# Substitutions in a minibinder against a SEC-C domain-containing protein

The starting design was an 82-residue minibinder directed at a SEC-C domain-containing protein from Eubacteriaceae.

Target sequence: MSLYADWKQTIEDNSQTAAGQRAFWDGFCEREKHIYEDLLGRQEARVTGTVAAFAKKYAMPETEILGFLDGISESLTNAPPTLDEVTADREWILDIDWEKLYWNMVKVPAPWLYELPQWEGILSADRRKAIYKKCRARNTVIKEQKVGRNDPCPCGSGKKYKKCCGRI

Starting design: MSKEELPEEAREILERIARKNPPKDPEGFYNFFPQMPLAAKDYDRPEFFYIAYRGVKLYGVEDDPEVLDDLEELVSALMRRR

The predicted pose of the binder on its target:
Amino acid sequence: MSLYADWKQTIEDNSQTAAGQRAFWDGFCEREKHIYEDLLGRQEARVTGTVAAFAKKYAMPETEILGFLDGISESLTNAPPTLDEVTADREWILDIDWEKLYWNMVKVPAPWLYELPQWEGILSADRRKAIYKKCRARNTVIKEQKVGRNDPCPCGSGKKYKKCCGRI
Amino acid sequence: MSKEELPEEAREILERIARKNPPKDPEGFYNFFPQMPLAAKDYDRPEFFYIAYRGVKLYGVEDDPEVLDDLEELVSALMRRR
Repeated sequence: MSLYADWKQTIEDNSQTAAGQRAFWDGFCEREKHIYEDLLGRQEARVTGTVAAFAKKYAMPETEILGFLDGISESLTNAPPTLDEVTADREWILDIDWEKLYWNMVKVPAPWLYELPQWEGILSADRRKAIYKKCRARNTVIKEQKVGRNDPCPCGSGKKYKKCCGRI
Repeated sequence: MSKEELPEEAREILERIARKNPPKDPEGFYNFFPQMPLAAKDYDRPEFFYIAYRGVKLYGVEDDPEVLDDLEELVSALMRRR
């Protein structure tokens, strides 16, 4: 069974109660955020490592490093590791594309990641704002309230949507 | 089995996601999302969406714009049960 299969099993094992599920995701998200704080603070786009080394460095289970690798996999200029083939000692290289990474953090959205202050050393405020606007606008036509024409208008007027805010 | 515990609306959306982008791990995919209602009581929407998004990716559904839109609908349906 691969470390990636063990990561999936960990999620399932920690989803048996509401409290357990909350504790698991809160812990993982905080630990994953610490990885990003360090990577962004160092500003080095090329990162080499092994699961064992990262687990030790960030005080995380090895399975959670697979969660991190899965999360960053679409934000690279190089081919991502094949997650099912990653072992504790296998070396991998992450060539981080900072603009893809920022885009993907906004896309999710993960404000606890894309609002990290360490971004100031990597992408200008103007560039971050441009990426944010483009990413959030990509589904403008589809990004809509689910308000029917005859539903009460969400503005609180008491009129039907079609006769108030839905008049175009 | 677990997907039978979902509200009708949520189940229909989940099946729509799977038709548009067949998961590479269908058993895991259909087992993961019924467990999401357990977490919904404890999270705000961005955090709940993050967990749902990680599930989509984990079980091998391609993360294209149509999947993300369907995922927004799924999250809305799941959170309305809270």

The binder's third helix lay across a largely helical surface, meeting target Trp25, Val108 and Trp112 and, further along, Asp70, Glu74 and Tyr4. Its second helix rested near target Ile11 and Gln21, and its fourth reached Lys107 and Ile142. All structures and binding outcomes here were predicted by computer, and none was measured.

## 1. L58S

Binder Leu58, in the third helix, rested against target Tyr4 and Lys8. Serine ranked worse than the starting design. The backbone hydrogen bond to Tyr4 survived but the packing disappeared, suggesting that serine was too small to cover this patch.

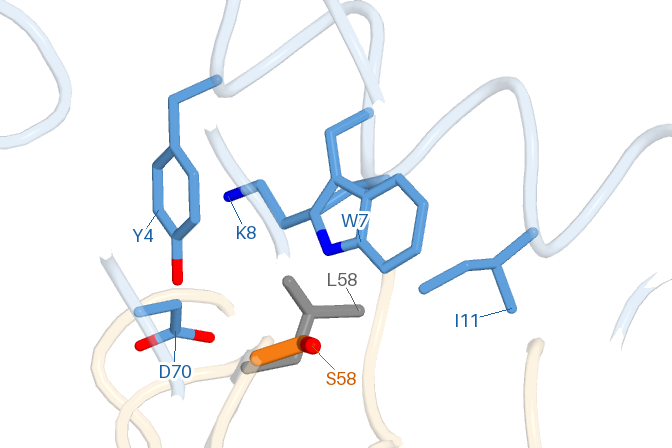
L58S beside target Tyr4, Lys8 and Ile11, with the old side chain gray, the new one orange and target residues blue. Throughout, dashed lines are the polar contacts of just the one model drawn; the description keeps to bonds found in a majority of the models.

## 2. D25Y

Binder Asp25, in a loop, formed a salt bridge with target Lys8. Tyrosine was predicted to be strongly deleterious. The complex could not be modelled reliably, but losing the charge pair and adding a bulky ring are plausible causes.

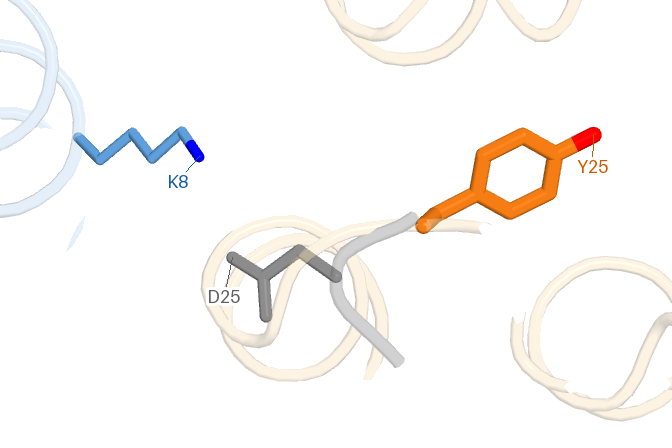
D25Y near target Lys8, laid onto the earlier pose.

## 3. F49E

Binder Phe49, in the third helix, touched target Val108. Glutamate ranked far better, and this design became the running best. Glu49 lay against target Pro109, while binder Pro46 gained contact with target Pro111. No salt bridge appeared at Glu49, so removing an awkward ring may have mattered more than adding charge.

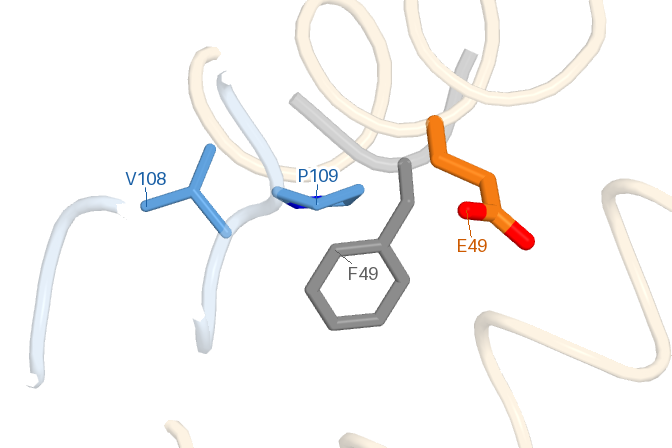
F49E beside target Val108 and Pro109.

## 4. Q35R+P37L+E72Q

In the binder's second helix, Gln35 touched target Ser15 and made a backbone hydrogen bond with Gln21, while Pro37 had no lasting contact. Binder Glu72, in the fourth helix, paired with target Lys143.

Together the substitutions were predicted to be beneficial, and all three joined F49E in the running best. Arg35 and Gln72 only grazed the target and Leu37 stayed clear, but binder Met36 now met target Ile11 and Gln21. Replacing proline may have let the second helix settle differently, though this design could not separate the three effects.

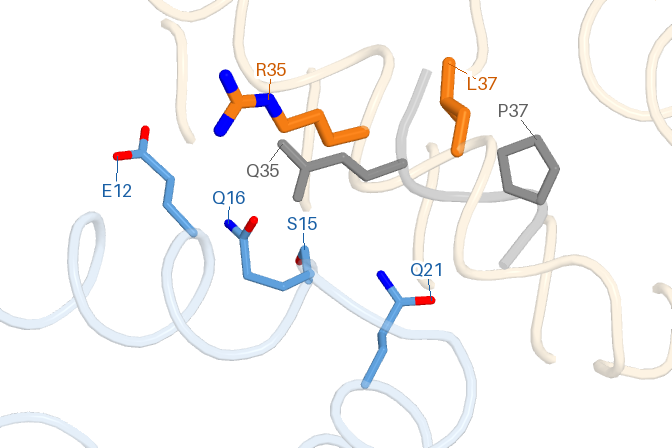
Q35R and P37L near target Glu12, Ser15, Gln16 and Gln21.

## 5. I51M+K57L+P65I

Binder Ile51 touched target Trp25, and binder Pro65 touched Ile142. Binder Lys57 formed salt bridges with target Asp70 and Glu74 and a hydrogen bond with Ser73.

The combination ranked worse. Met51 still met Trp25 and Ile65 reached target Arg138, but Leu57 kept only packing against Asp70. A hydrocarbon side chain cannot replace lysine's polar bonds, making K57L a likely contributor.

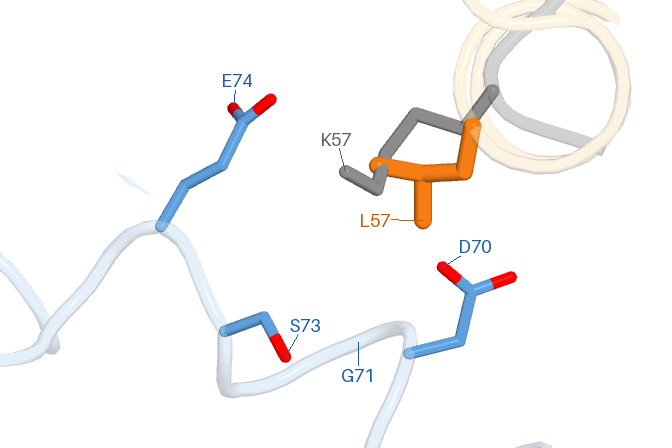
K57L beside target Asp70, Ser73 and Glu74.

## 6. D25A+A40Q+L68D

Binder Asp25 paired with target Lys8, Ala40 made a backbone hydrogen bond with target Gln21, and Leu68 leaned on target Lys107. This set was expected to hurt badly, and no dependable pose emerged. Losing the Asp25 charge again may have contributed, although either other substitution could share the blame.

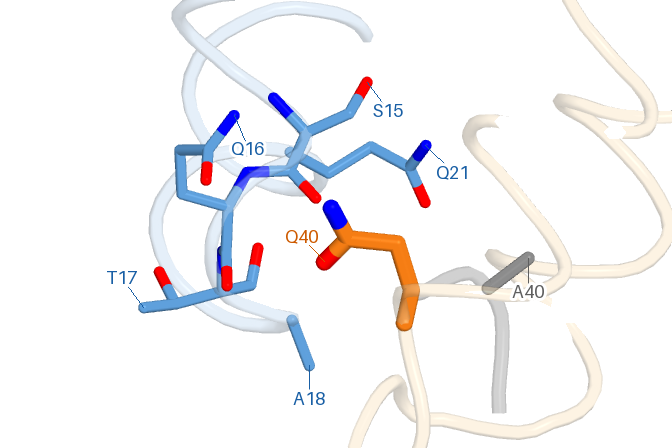
A40Q near target Ala18 and Gln21, laid onto the earlier pose.

## 7. M36T+Y50W+D63Y

Binder Met36 contacted target Ile11 and Gln21, and Tyr50 nestled among target Trp25, Cys29, Val108 and Trp112. Binder Asp63 paired with target Lys107 while lying near the like-charged Glu74.

The design ranked far worse. Trp50 kept the tyrosine's partners and added target Phe28, but Thr36 lost Ile11, and Tyr63 traded the salt bridge for contact with Glu74. Those losses, or crowding by tryptophan, could explain the drop.

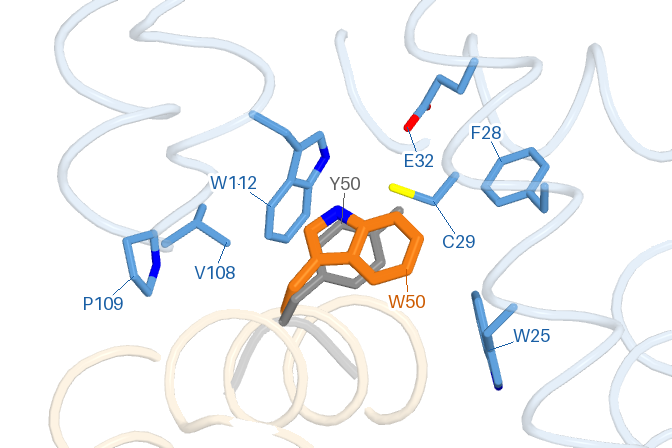
Y50W among target Trp25, Phe28, Cys29, Val108 and Trp112.

## 8. Y50I

Here binder Tyr50, with its four target partners, was changed alone. Isoleucine was predicted to be very harmful. It reached only target Trp112, and the binder's backbone hydrogen bonds from Ala40 and Asp42 also vanished. A short, branched side chain apparently could not span the pocket.

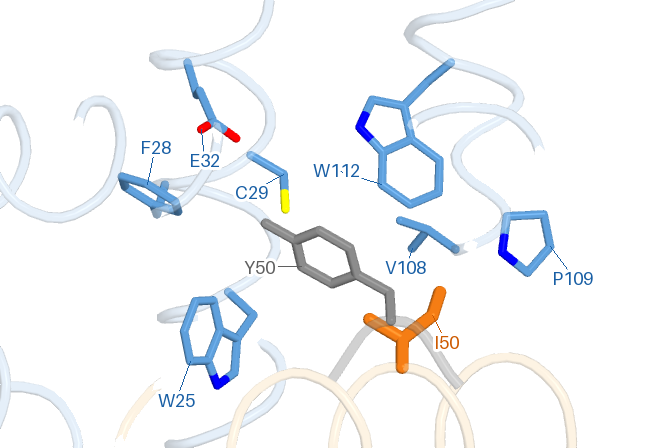
Y50I near target Trp25, Cys29, Val108 and Trp112.

## 9. Y50R+L58I+D69P

Alongside Tyr50, this design changed binder Leu58, which by now touched target Tyr4, Lys8 and Ile11, and binder Asp69, which touched Ile142. It ranked worse than the running best.

Arg50 retained only Val108 and Trp112, and Ile58 only Lys8, while Pro69 met target Ile142 and Lys143. Thinner hydrophobic packing along the third helix probably outweighed the contacts gained.

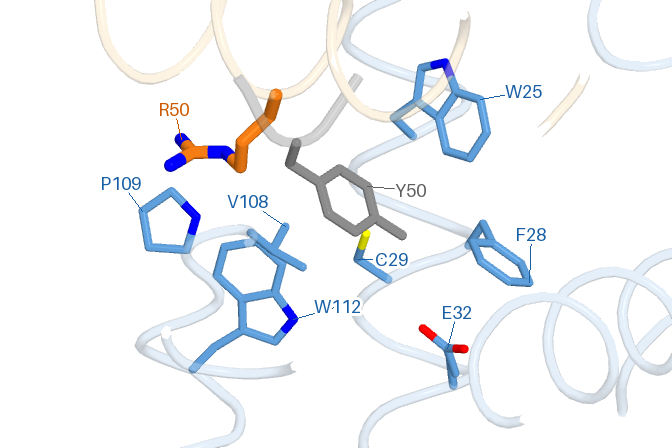
Y50R near target Trp25, Cys29, Val108 and Trp112.

## 10. M36Q+A39D+P65E

Binder Met36 lay against target Ile11, Ala39 against Gln21, and Pro65 against Ile142. The replacements were predicted to be strongly deleterious, leaving the binder's placement uncertain. All three put polar groups where nonpolar side chains had fitted, which may have carried a cost in shedding water.

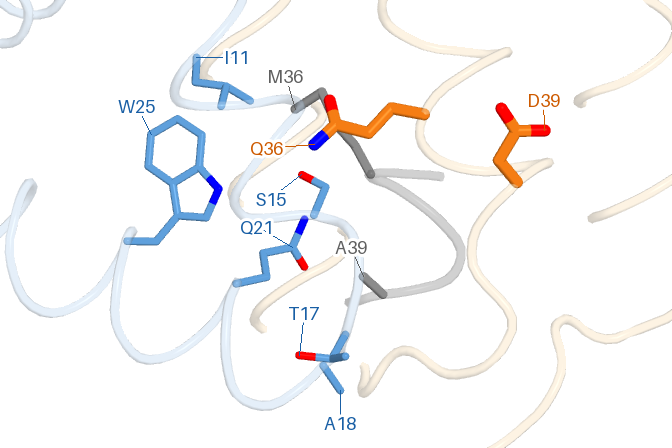
M36Q and A39D near target Ile11, Ala18 and Gln21, laid onto the earlier pose.

## 11. Y50I+E66R+L68I

Binder Tyr50 occupied its pocket, Glu66 had no persistent partner, and Leu68 touched target Lys107. Changing them together ranked far worse. The binder shifted, Arg66 met target Ile142, and Ile68 lost contact. Ile50 again reached only Trp112, and its effect in design 8 suggests it could account for much of the decline.

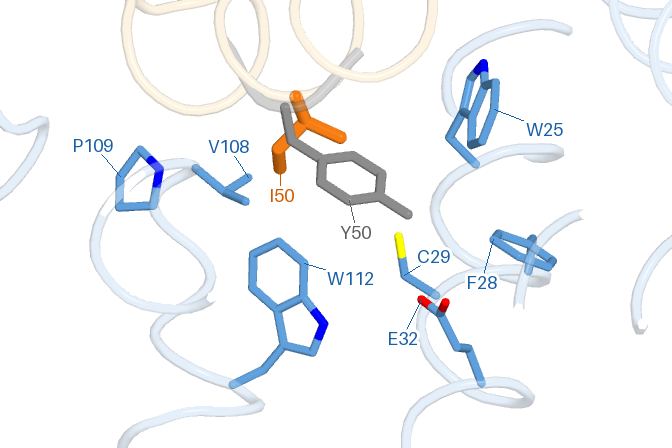
Y50I with target Trp25, Val108 and Trp112.

## 12. Y50F+L58E+D63N

These substitutions altered binder Tyr50 in the pocket, Leu58 beside target Tyr4 and Ile11, and Asp63 opposite target Lys107. They were expected to hurt severely, and the modelled arrangement was unreliable. Putting charge in a hydrophobic patch and removing a salt bridge may both have contributed, so phenylalanine's own effect remained unknown.

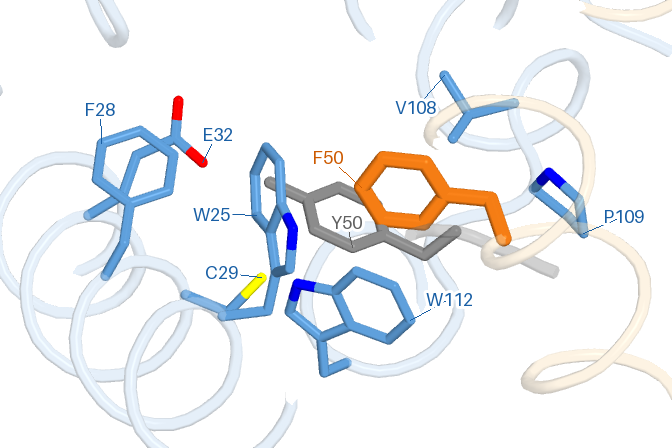
Y50F near target Trp25, Cys29, Val108 and Trp112, with Phe28 also drawn.

## 13. K57E+D64E+P65K

Binder Lys57 bonded with target Asp70, Ser73 and Glu74, Asp64 had no regular contact, and Pro65 touched target Ile142. The trio ranked far worse.

Glu57 now sat near Asp70 and Glu64 near Glu74, while Lys65 lost contact. The binder moved, and its Asp63 parted from target Lys107. Repulsion from the acidic patch is a likely cause, consistent with design 5 in suggesting a need for positive charge at position 57.

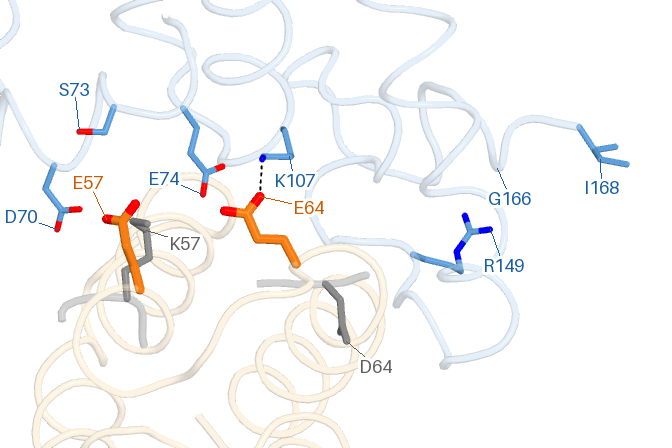
K57E and D64E near target Asp70, Ser73, Glu74 and Lys107.

## 14. R35Q

Binder Arg35 only brushed target Ser15 and Gln16. Restoring glutamine was predicted to be neutral, and the running best kept arginine. Gln35 made the same faint contacts, implying that the gain in design 4 came mainly from P37L, E72Q or both.

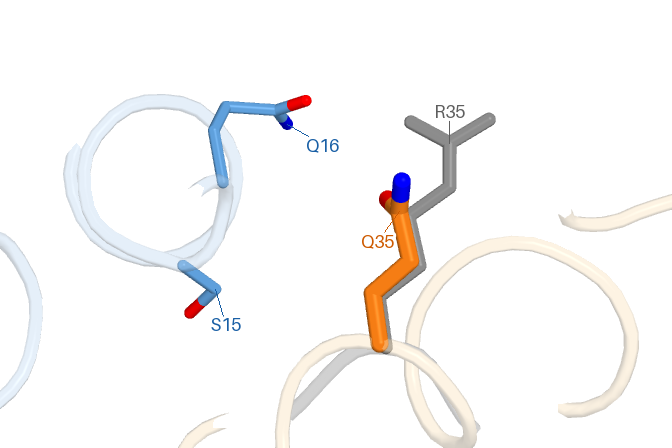
R35Q beside target Ser15 and Gln16.

## 15. K41V+D42G+D64N

Among these binder loop residues, Lys41 grazed target Ala18, Asp42 made a backbone hydrogen bond with target Arg22, and Asp64 had no stable partner. The changes were predicted to be harmless but brought no gain and were not kept. None of the new residues held a contact, suggesting that these positions were peripheral.

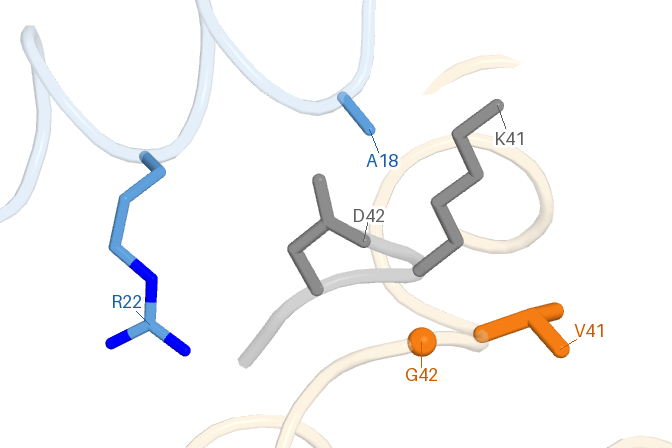
K41V and D42G near target Ala18 and Arg22.

## 16. Y43F+P46H+E49M

Binder Tyr43 hydrogen-bonded to the backbone of target Gln21 and touched Arg22, while binder Pro46 and Glu49 met target Pro111 and Pro109, respectively. The design ranked about the same and was not adopted.

Phe43 lost the hydrogen bond but lay against target Gln21, Arg22 and Trp25. His46 touched both prolines, and Met49 met target Val108. At least in this combination, position 49 did not need a negative charge.

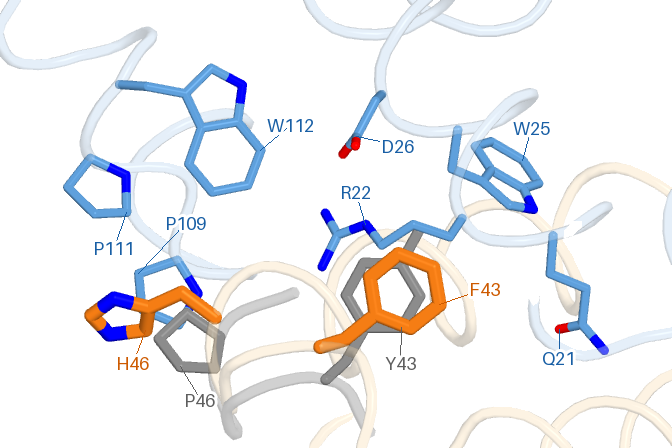
Y43F and P46H near target Gln21, Arg22, Trp25, Pro109 and Pro111.

## What this target wants

The best overall was design 4, carrying Q35R+P37L+F49E+E72Q. It ranked far better than the start, and its interface was predicted with confidence.

Final design: MSKEELPEEAREILERIARKNPPKDPEGFYNFFPRMLLAAKDYDRPEFEYIAYRGVKLYGVEDDPEVLDDLQELVSALMRRR

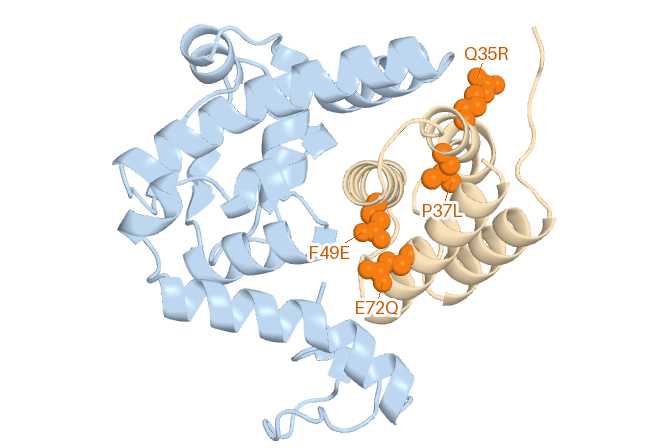
The final complex, with the target pale blue, the binder pale orange and side chains that differ from the start as orange spheres.

The predictions favor a third helix with tyrosine at binder position 50, spanning target Trp25, Cys29, Val108 and Trp112, and leucine at 58, covering Tyr4, Lys8 and Ile11. They favor aspartate at binder position 25, opposite target Lys8. Position 49 fared better with flexible glutamate than with phenylalanine, and methionine appeared tolerable.

Evidence from combined substitutions, which is less direct, supports binder Lys57 against target Asp70 and Glu74, Asp63 against Lys107, and nonpolar residues at 36, 39, 65 and 68. It also supports keeping Leu37 and Gln72, while binder positions 35, 41–43 and 46 appeared more forgiving.

The changes to avoid, on these predictions, are shrinking the side chains at binder positions 50 and 58, removing the charge at 25 or 57, and placing acidic residues against target Asp70 and Glu74.